User: A phenylalanine sits on a helix of the target, a DUF995 domain-containing protein from Hyphomicrobiales. How does this nanobody meet it?

Target: MSGFRTLMLLGAIAGAVSTLSSGAEAAQSKMTKPPVDSTPLTSEELFKLYNNRSWIWKEGAGYFAVKQRQFNAWTAEGKGSYGLGHWFLTDPGKLCFKATWYAKAGNAIALTCFSHRKKGNVVFQKREPEGEWYAFKTAPASLSDEYRKVRPGDYVTARFNRVRTRLSQ

Starting nanobody: EVQLVESGGGVVQPGGSLRLSCAASGSTSNVLFMAWYRQAPGKQRELVALIFSSGSIDSADSVKGRFTISRVNAKDTVYLQMNSLRPEDTALYYCYMDQQFPRGAATYWGQGTLVTVSS

Structure prediction before any mutation:
Amino acid sequence: MSGFRTLMLLGAIAGAVSTLSSGAEAAQSKMTKPPVDSTPLTSEELFKLYNNRSWIWKEGAGYFAVKQRQFNAWTAEGKGSYGLGHWFLTDPGKLCFKATWYAKAGNAIALTCFSHRKKGNVVFQKREPEGEWYAFKTAPASLSDEYRKVRPGDYVTARFNRVRTRLSQ
Amino acid sequence: EVQLVESGGGVVQPGGSLRLSCAASGSTSNVLFMAWYRQAPGKQRELVALIFSSGSIDSADSVKGRFTISRVNAKDTVYLQMNSLRPEDTALYYCYMDQQFPRGAATYWGQGTLVTVSS
């Protein structure tokens, strides 16, 4: 049984997803356990954090559209790829996006999830399933907060379209 | 499955008022929010106002102070009160429902109701 001949595709897509989390790890204290006395964010709180915003990654970006919960993303890693799917909120505190990722070699479906908990005015985040907890949005705000990269508006769709056009050639 | 039925659209003079209503039927559990969107000719559909199950409200800057979203009967009916209408408010207005489930979401649109603000 072949491991995916799309292993290189999964590698490219997995690299894109890894790129998603790498910026989040750069300047944070990390924990294997949830912060003491923290509580999960509600779906309303999560929706407000992400709706109509673009998460700017090291080598890509993803957009969380309000309309129909659409998710669009692109990556520059390797020969580039783009993702198209939907985002949703699940289990208390979890943001997920399920997308089909398209690269030159083919495509694959991936589910990427992040858990969120709060303590006071600080939000902690963990990439599922095996990431560590880190301060995502602090009070007072820190220049190293990953939430600084979650920008209001769509900074993704134009480049998403260019990558899609290039890969269809 | 959910069905959304809008009503209340029509023709009105600038400065006038209209009240849109949206009745939801079907499997209406797990609603995260309901909203009104609008689409003017040649433009993309845009959010006008939304109301969360918690009662929290938000609206587009272009309509703040003039439009108010509200809900009655345990979220089965939402209204959009539209005051001080302007020609640029002319659009097809859509009701929208967003349901949140453990591993996904469901989204529903109404058929739309036309609002024309004629000078």

Reply: Numbering each chain sequentially, that residue is target Phe47, and binder Leu32, Phe33 and Phe52 pack around it. CDR3 reaches a target loop at Gln68 and Arg69, and a strand at Leu89. All structures and outcomes here are predictions, with no measured affinities behind them.

User: What happens with the nanobody mutations p.Phe33Ser, p.Pro102Phe and p.Thr107Ile?

Reply: Predicted binding is weaker, so the starting sequence remains the working design. No reliable pose emerges. Serine is probably too small to replace binder Phe33 against target Phe47, while isoleucine removes a hydroxyl beside target Gln68.

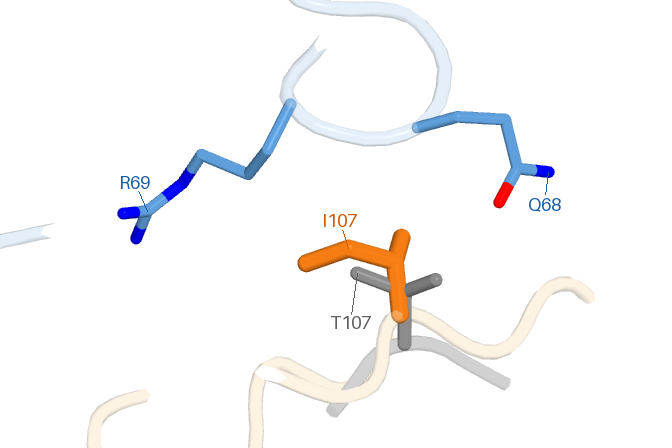
Binder p.Thr107Ile near target Gln68 and Arg69, with the old side chain gray, the new one orange and target residues blue. In every panel, a dashed line is a polar contact in that particular model; the text goes by what most predictions agree on, which may be fewer bonds.

User: And p.Tyr96Ser, p.Arg103Asn and p.Gly104Tyr?

Reply: A large predicted gain makes this the working design. The contacts offer little explanation: binder position 96 gives up a faint touch on target Val66 and Gln68, and positions 103 and 104 still only graze target Phe88.

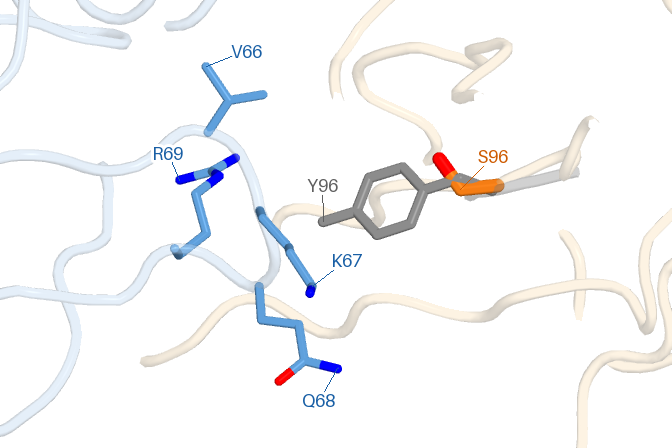
Binder p.Tyr96Ser near target Val66, Gln68 and Arg69.

User: What about p.Leu32Phe with p.Thr107Asn?

Reply: Predicted affinity is higher, and both mutations carry forward. Binder Phe32 keeps leucine's contacts with target Ser43 and Phe47, and its broader ring also reaches Glu44 and Leu89. Binder Asn107 adds a hydrogen bond to the target's Gln68 backbone, and binder Ala105 now packs against target Phe88. These additions plausibly outweigh a lost hydrogen bond between binder Ser56 and target Lys48.

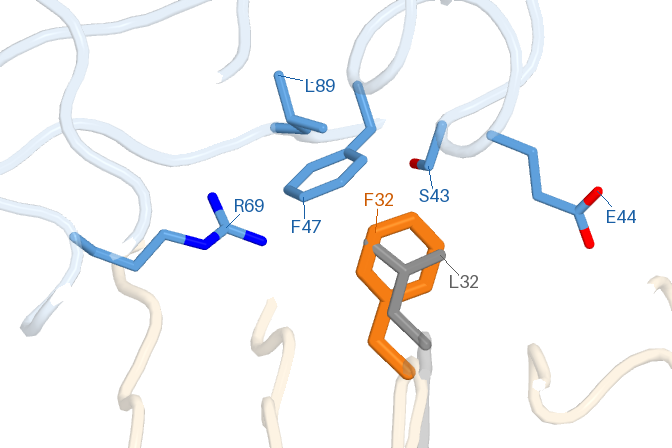
Binder p.Leu32Phe among target Ser43, Glu44, Phe47 and Leu89.

User: How do p.Pro102Ser, p.Asn103Tyr and p.Tyr104Gly fare?

Reply: They are expected to hurt considerably. Binder position 102 loses its backbone hydrogen bond to target Thr90, and binder Ala105 leaves target Phe88, suggesting that CDR3 sits less snugly on the strand.

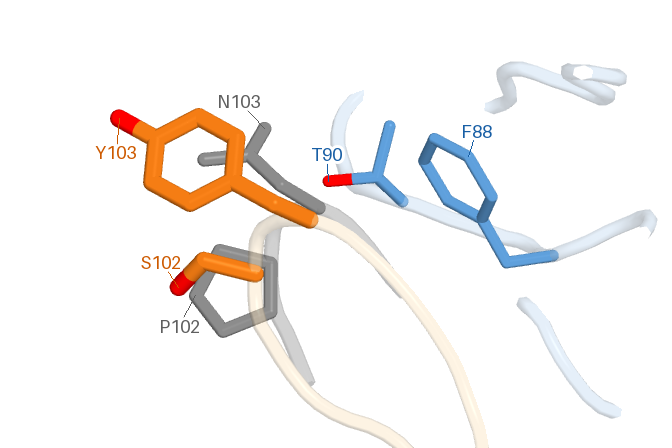
Binder p.Pro102Ser and p.Asn103Tyr beside target Phe88 and Thr90.

User: Suppose those positions take p.Pro102Asp, p.Asn103Gln and p.Tyr104Asp.

Reply: Predicted binding is much weaker. The nanobody shifts: its Asp102 backbone bonds to target Arg69 instead of Thr90, and its Phe101 and Gln103 settle on target Phe88. That apparently cannot compensate for binder Gln100 losing its hydrogen bonds to target Arg69 and Leu89.

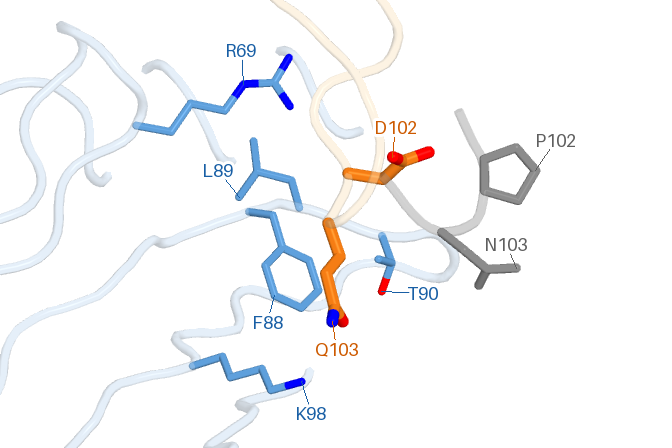
Binder p.Pro102Asp and p.Asn103Gln near target Arg69, Phe88 and Thr90, with the old binder overlaid on the new pose.

User: What do p.Ser56Gly, p.Pro102Glu and p.Tyr104Leu do?

Reply: They bring a predicted loss. Binder Glu102 preserves the backbone bond to target Thr90, but Gly56 has no hydroxyl to offer target Glu44, which serine brushed. Binder Ala105 also loses its packing with target Phe88.

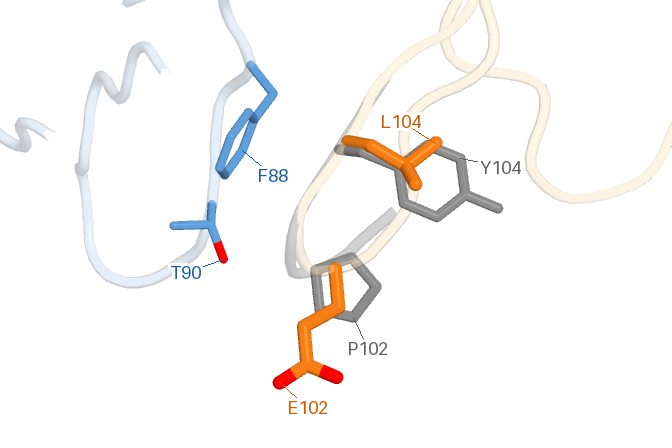
Binder p.Pro102Glu and p.Tyr104Leu beside target Phe88 and Thr90.

User: And p.Phe33Arg, p.Phe52Ile and p.Ser56Thr?

Reply: Predicted affinity is far lower, and the pose is uncertain. Two binder rings leave target Phe47 together. Charged arginine likely suits that greasy surface poorly, and isoleucine may not span target Glu44, Phe47 and Lys48 as binder Phe52 does.

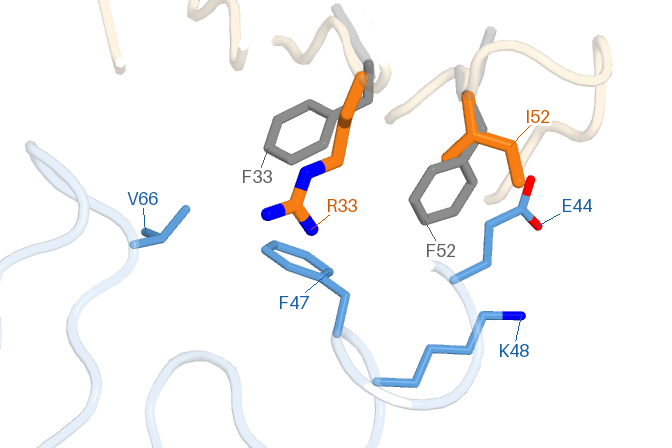
Binder p.Phe52Ile and p.Phe33Arg near target Glu44, Phe47 and Lys48, with the variant overlaid on the earlier pose.

User: How about p.Leu50Pro, p.Asn103His and p.Tyr104Lys?

Reply: The predicted loss is large. Despite new contacts with target Lys48 and Val66, binder position 50 no longer brushes target Phe47, and binder Ala105 leaves target Phe88. Proline lacks a backbone NH and may disturb the nanobody's own strand.

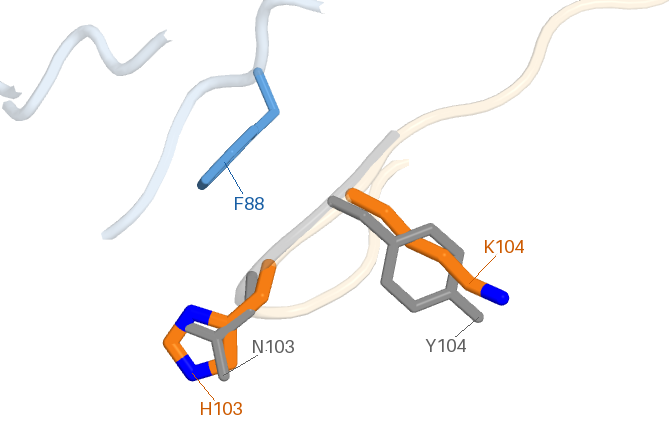
Binder p.Asn103His and p.Tyr104Lys beside target Phe88.

User: What follows from p.Phe33Leu, p.Pro102Ser and p.Asn103Tyr?

Reply: Much weaker predicted binding, which the contacts do not account for. Binder Leu33 still meets target Phe47, Ser102 keeps the backbone bond to target Thr90, and Tyr103 skims target Phe88 as asparagine did.

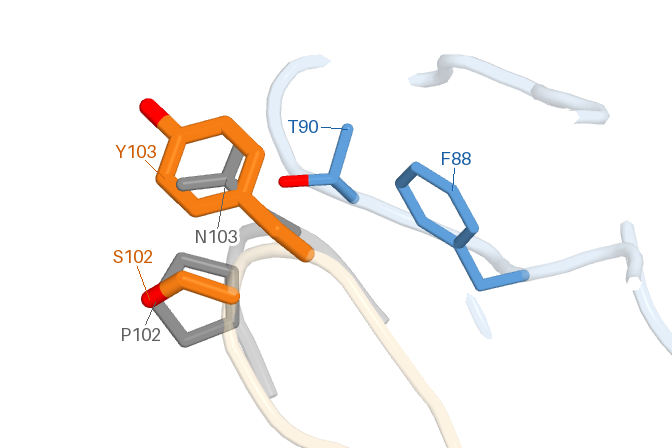
Binder p.Pro102Ser and p.Asn103Tyr near target Phe88 and Thr90.

User: Consider p.Phe32Trp, p.Leu50Ser and p.Ser56Arg.

Reply: This variant is expected to hurt badly, and it has no dependable pose. Tryptophan may be too bulky for binder Phe32's place between the target's helix and Leu89, though serine also removes a hydrophobic side chain near target Phe47.

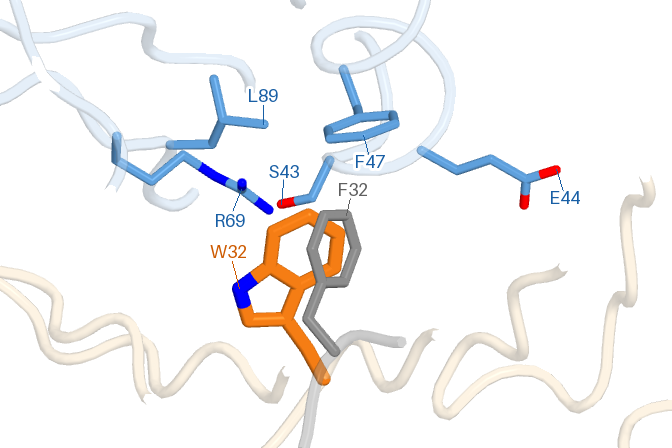
Binder p.Phe32Trp among target Ser43, Glu44, Phe47 and Leu89.

User: And p.Phe33Trp, p.Ser96Val and p.Tyr104Gly?

Reply: They are expected to help, and this becomes the working design. Binder Trp33 holds target Phe47 and extends its larger ring to Val66, a plausible source of the gain. Binder Asn107 trades packing on target Gln68 for a hydrogen bond to the Val66 backbone. Binder Val96 makes no lasting contact, and Gly104 grazes target Phe88 as tyrosine did.

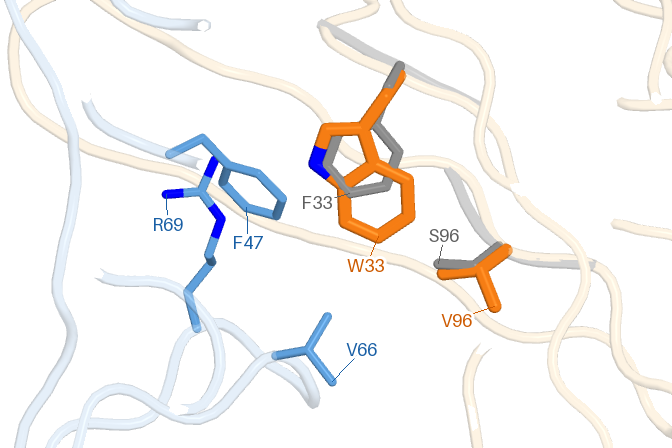
Binder p.Phe33Trp and p.Ser96Val near target Phe47, Val66 and Arg69.

User: What about p.Phe32Tyr, p.Phe52Leu and p.Asn107Tyr?

Reply: Predicted affinity falls steeply, with no trustworthy pose. The binder changes two rings at target Phe47 and loses the amide that bonds to the target's Val66 and Gln68 backbone. Any of these could be responsible.

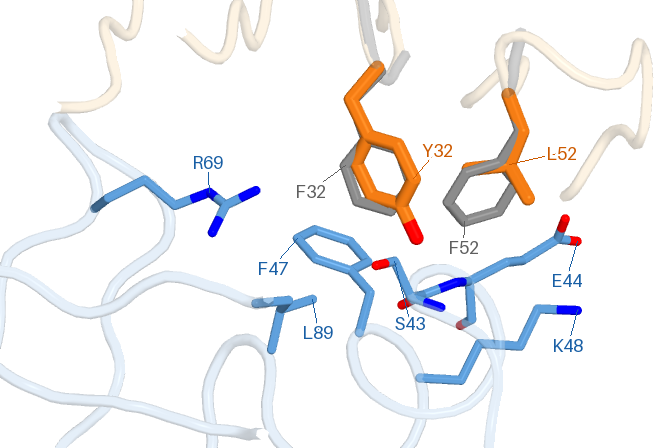
Binder p.Phe32Tyr and p.Phe52Leu near target Glu44, Phe47 and Leu89, with the variant overlaid on the earlier pose.

User: How do p.Phe32Leu, p.Leu50Phe and p.Asn107Ile compare?

Reply: Predicted binding is far weaker, and the placement is unresolved. Leucine at binder position 32 previously fell short of target Glu44 and Leu89, and isoleucine's side chain cannot hydrogen-bond to the target loop. Binder Phe50 might also crowd its neighbours.

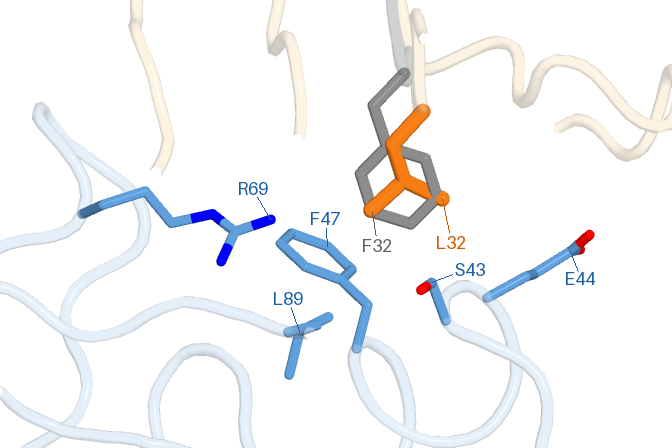
Binder p.Phe32Leu among target Ser43, Glu44, Phe47 and Leu89.

User: And p.Trp33Leu, p.Ser56Arg and p.Pro102Ser?

Reply: Predicted affinity is about the same, so the working design stays. Binder Leu33 keeps target Phe47 but drops Val66, and binder Trp109 leaves target Lys67. Binder Arg56 turns a hydrogen bond with target Glu44 into a salt bridge, perhaps offsetting those losses, while Ser102 retains the backbone bond to target Thr90.

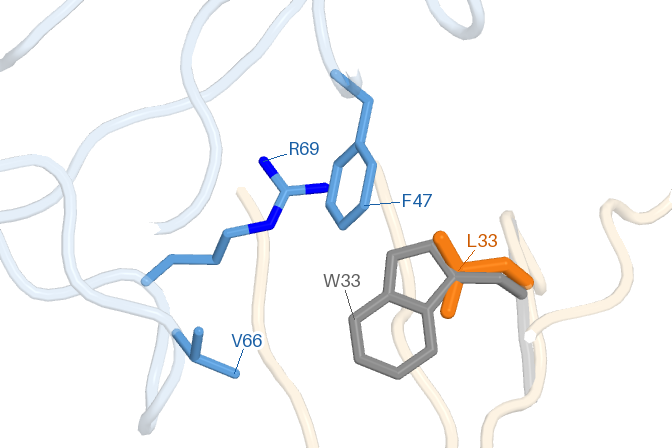
Binder p.Trp33Leu near target Phe47 and Val66.

User: What happens with p.Phe32His, p.Phe52Asn and p.Pro102Phe?

Reply: There is a large predicted loss, and no convincing pose. Smaller, polar side chains replace two binder phenylalanines, probably stripping hydrophobic cover from target Phe47. The new ring beside target Thr90 cannot be judged separately.

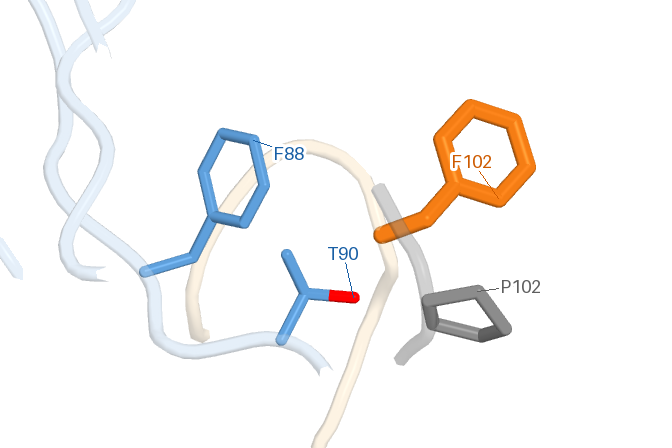
Binder p.Pro102Phe near target Phe88 and Thr90, with the variant overlaid on the earlier pose.

User: What of p.Phe32Val, p.Pro102Tyr and p.Asn107Leu?

Reply: They are expected to hurt greatly, and the pose is again in doubt. Valine is likely too short to bridge target Phe47 and Leu89. Leucine resembles binder Asn107 in size but has no amide for the target backbone.

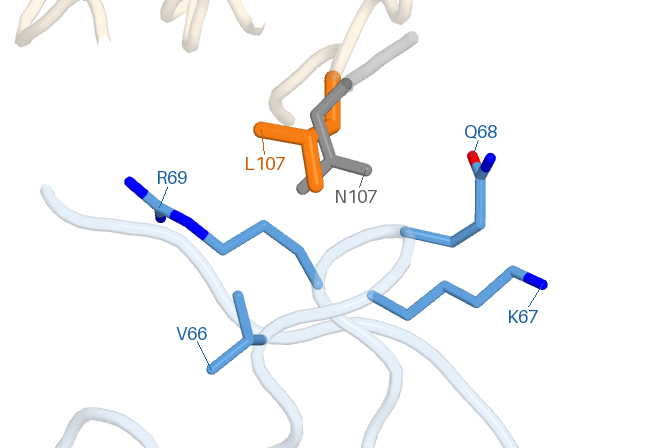
Binder p.Asn107Leu near target Val66 and Gln68.

User: And p.Asp98Gly, p.Pro102Thr and p.Asn103Thr?

Reply: Predicted affinity is much lower, without a settled pose. Glycine removes binder Asp98's salt bridge with target Arg69 and may loosen CDR3, although the two threonines near the target strand could contribute.

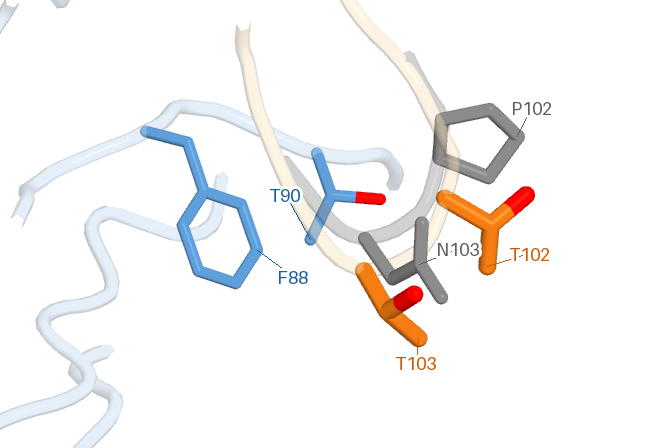
Binder p.Pro102Thr and p.Asn103Thr beside target Phe88 and Thr90.

User: Which design comes out best overall?

Reply: The working design, which differs from the start by p.Leu32Phe, p.Phe33Trp, p.Tyr96Val, p.Arg103Asn and p.Thr107Asn. Its predicted binding is far stronger, and its interface is modelled with confidence.

Final nanobody: EVQLVESGGGVVQPGGSLRLSCAASGSTSNVFWMAWYRQAPGKQRELVALIFSSGSIDSADSVKGRFTISRVNAKDTVYLQMNSLRPEDTALYYCVMDQQFPNGAANYWGQGTLVTVSS

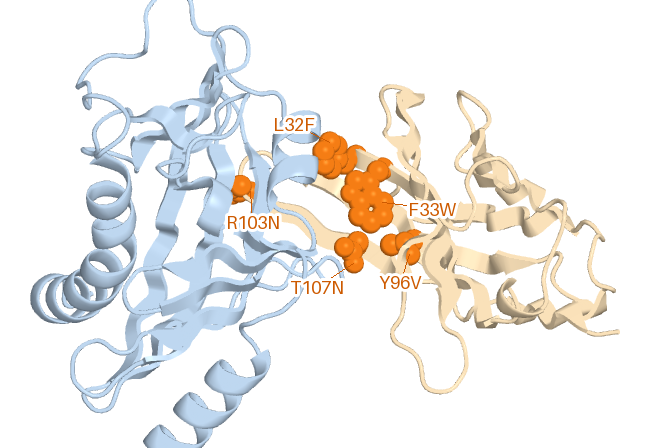
The final complex, with the target pale blue, the binder pale orange and side chains that differ from the start as orange spheres.

User: So what does this target want from a binder?

Reply: The predictions favor hydrophobic cover for target Phe47: phenylalanines at binder positions 32 and 52, and tryptophan at 33, which also reaches target Val66. Leucine at 33 holds level in one combination. Target Glu44 takes hydrogen bonds from binder Ser54 and Ser56, and accepts arginine at 56.

In CDR3, they favor polar partners: binder Asp98 for target Arg69, Gln100 for target Arg69 and the Leu89 backbone, and Asn107 for the target's Val66 and Gln68 backbone. Binder position 102 meets target Thr90 through its backbone, so proline appears replaceable by serine.

They argue against small polar or charged residues facing target Phe47, and against replacing binder Phe32, Leu50, Phe52, Asn103 or Asn107. Every variant that replaces one of these is a predicted loss, even though Leu50 and Asn103 make little contact. Because mutations always come in groups, each preference remains an inference.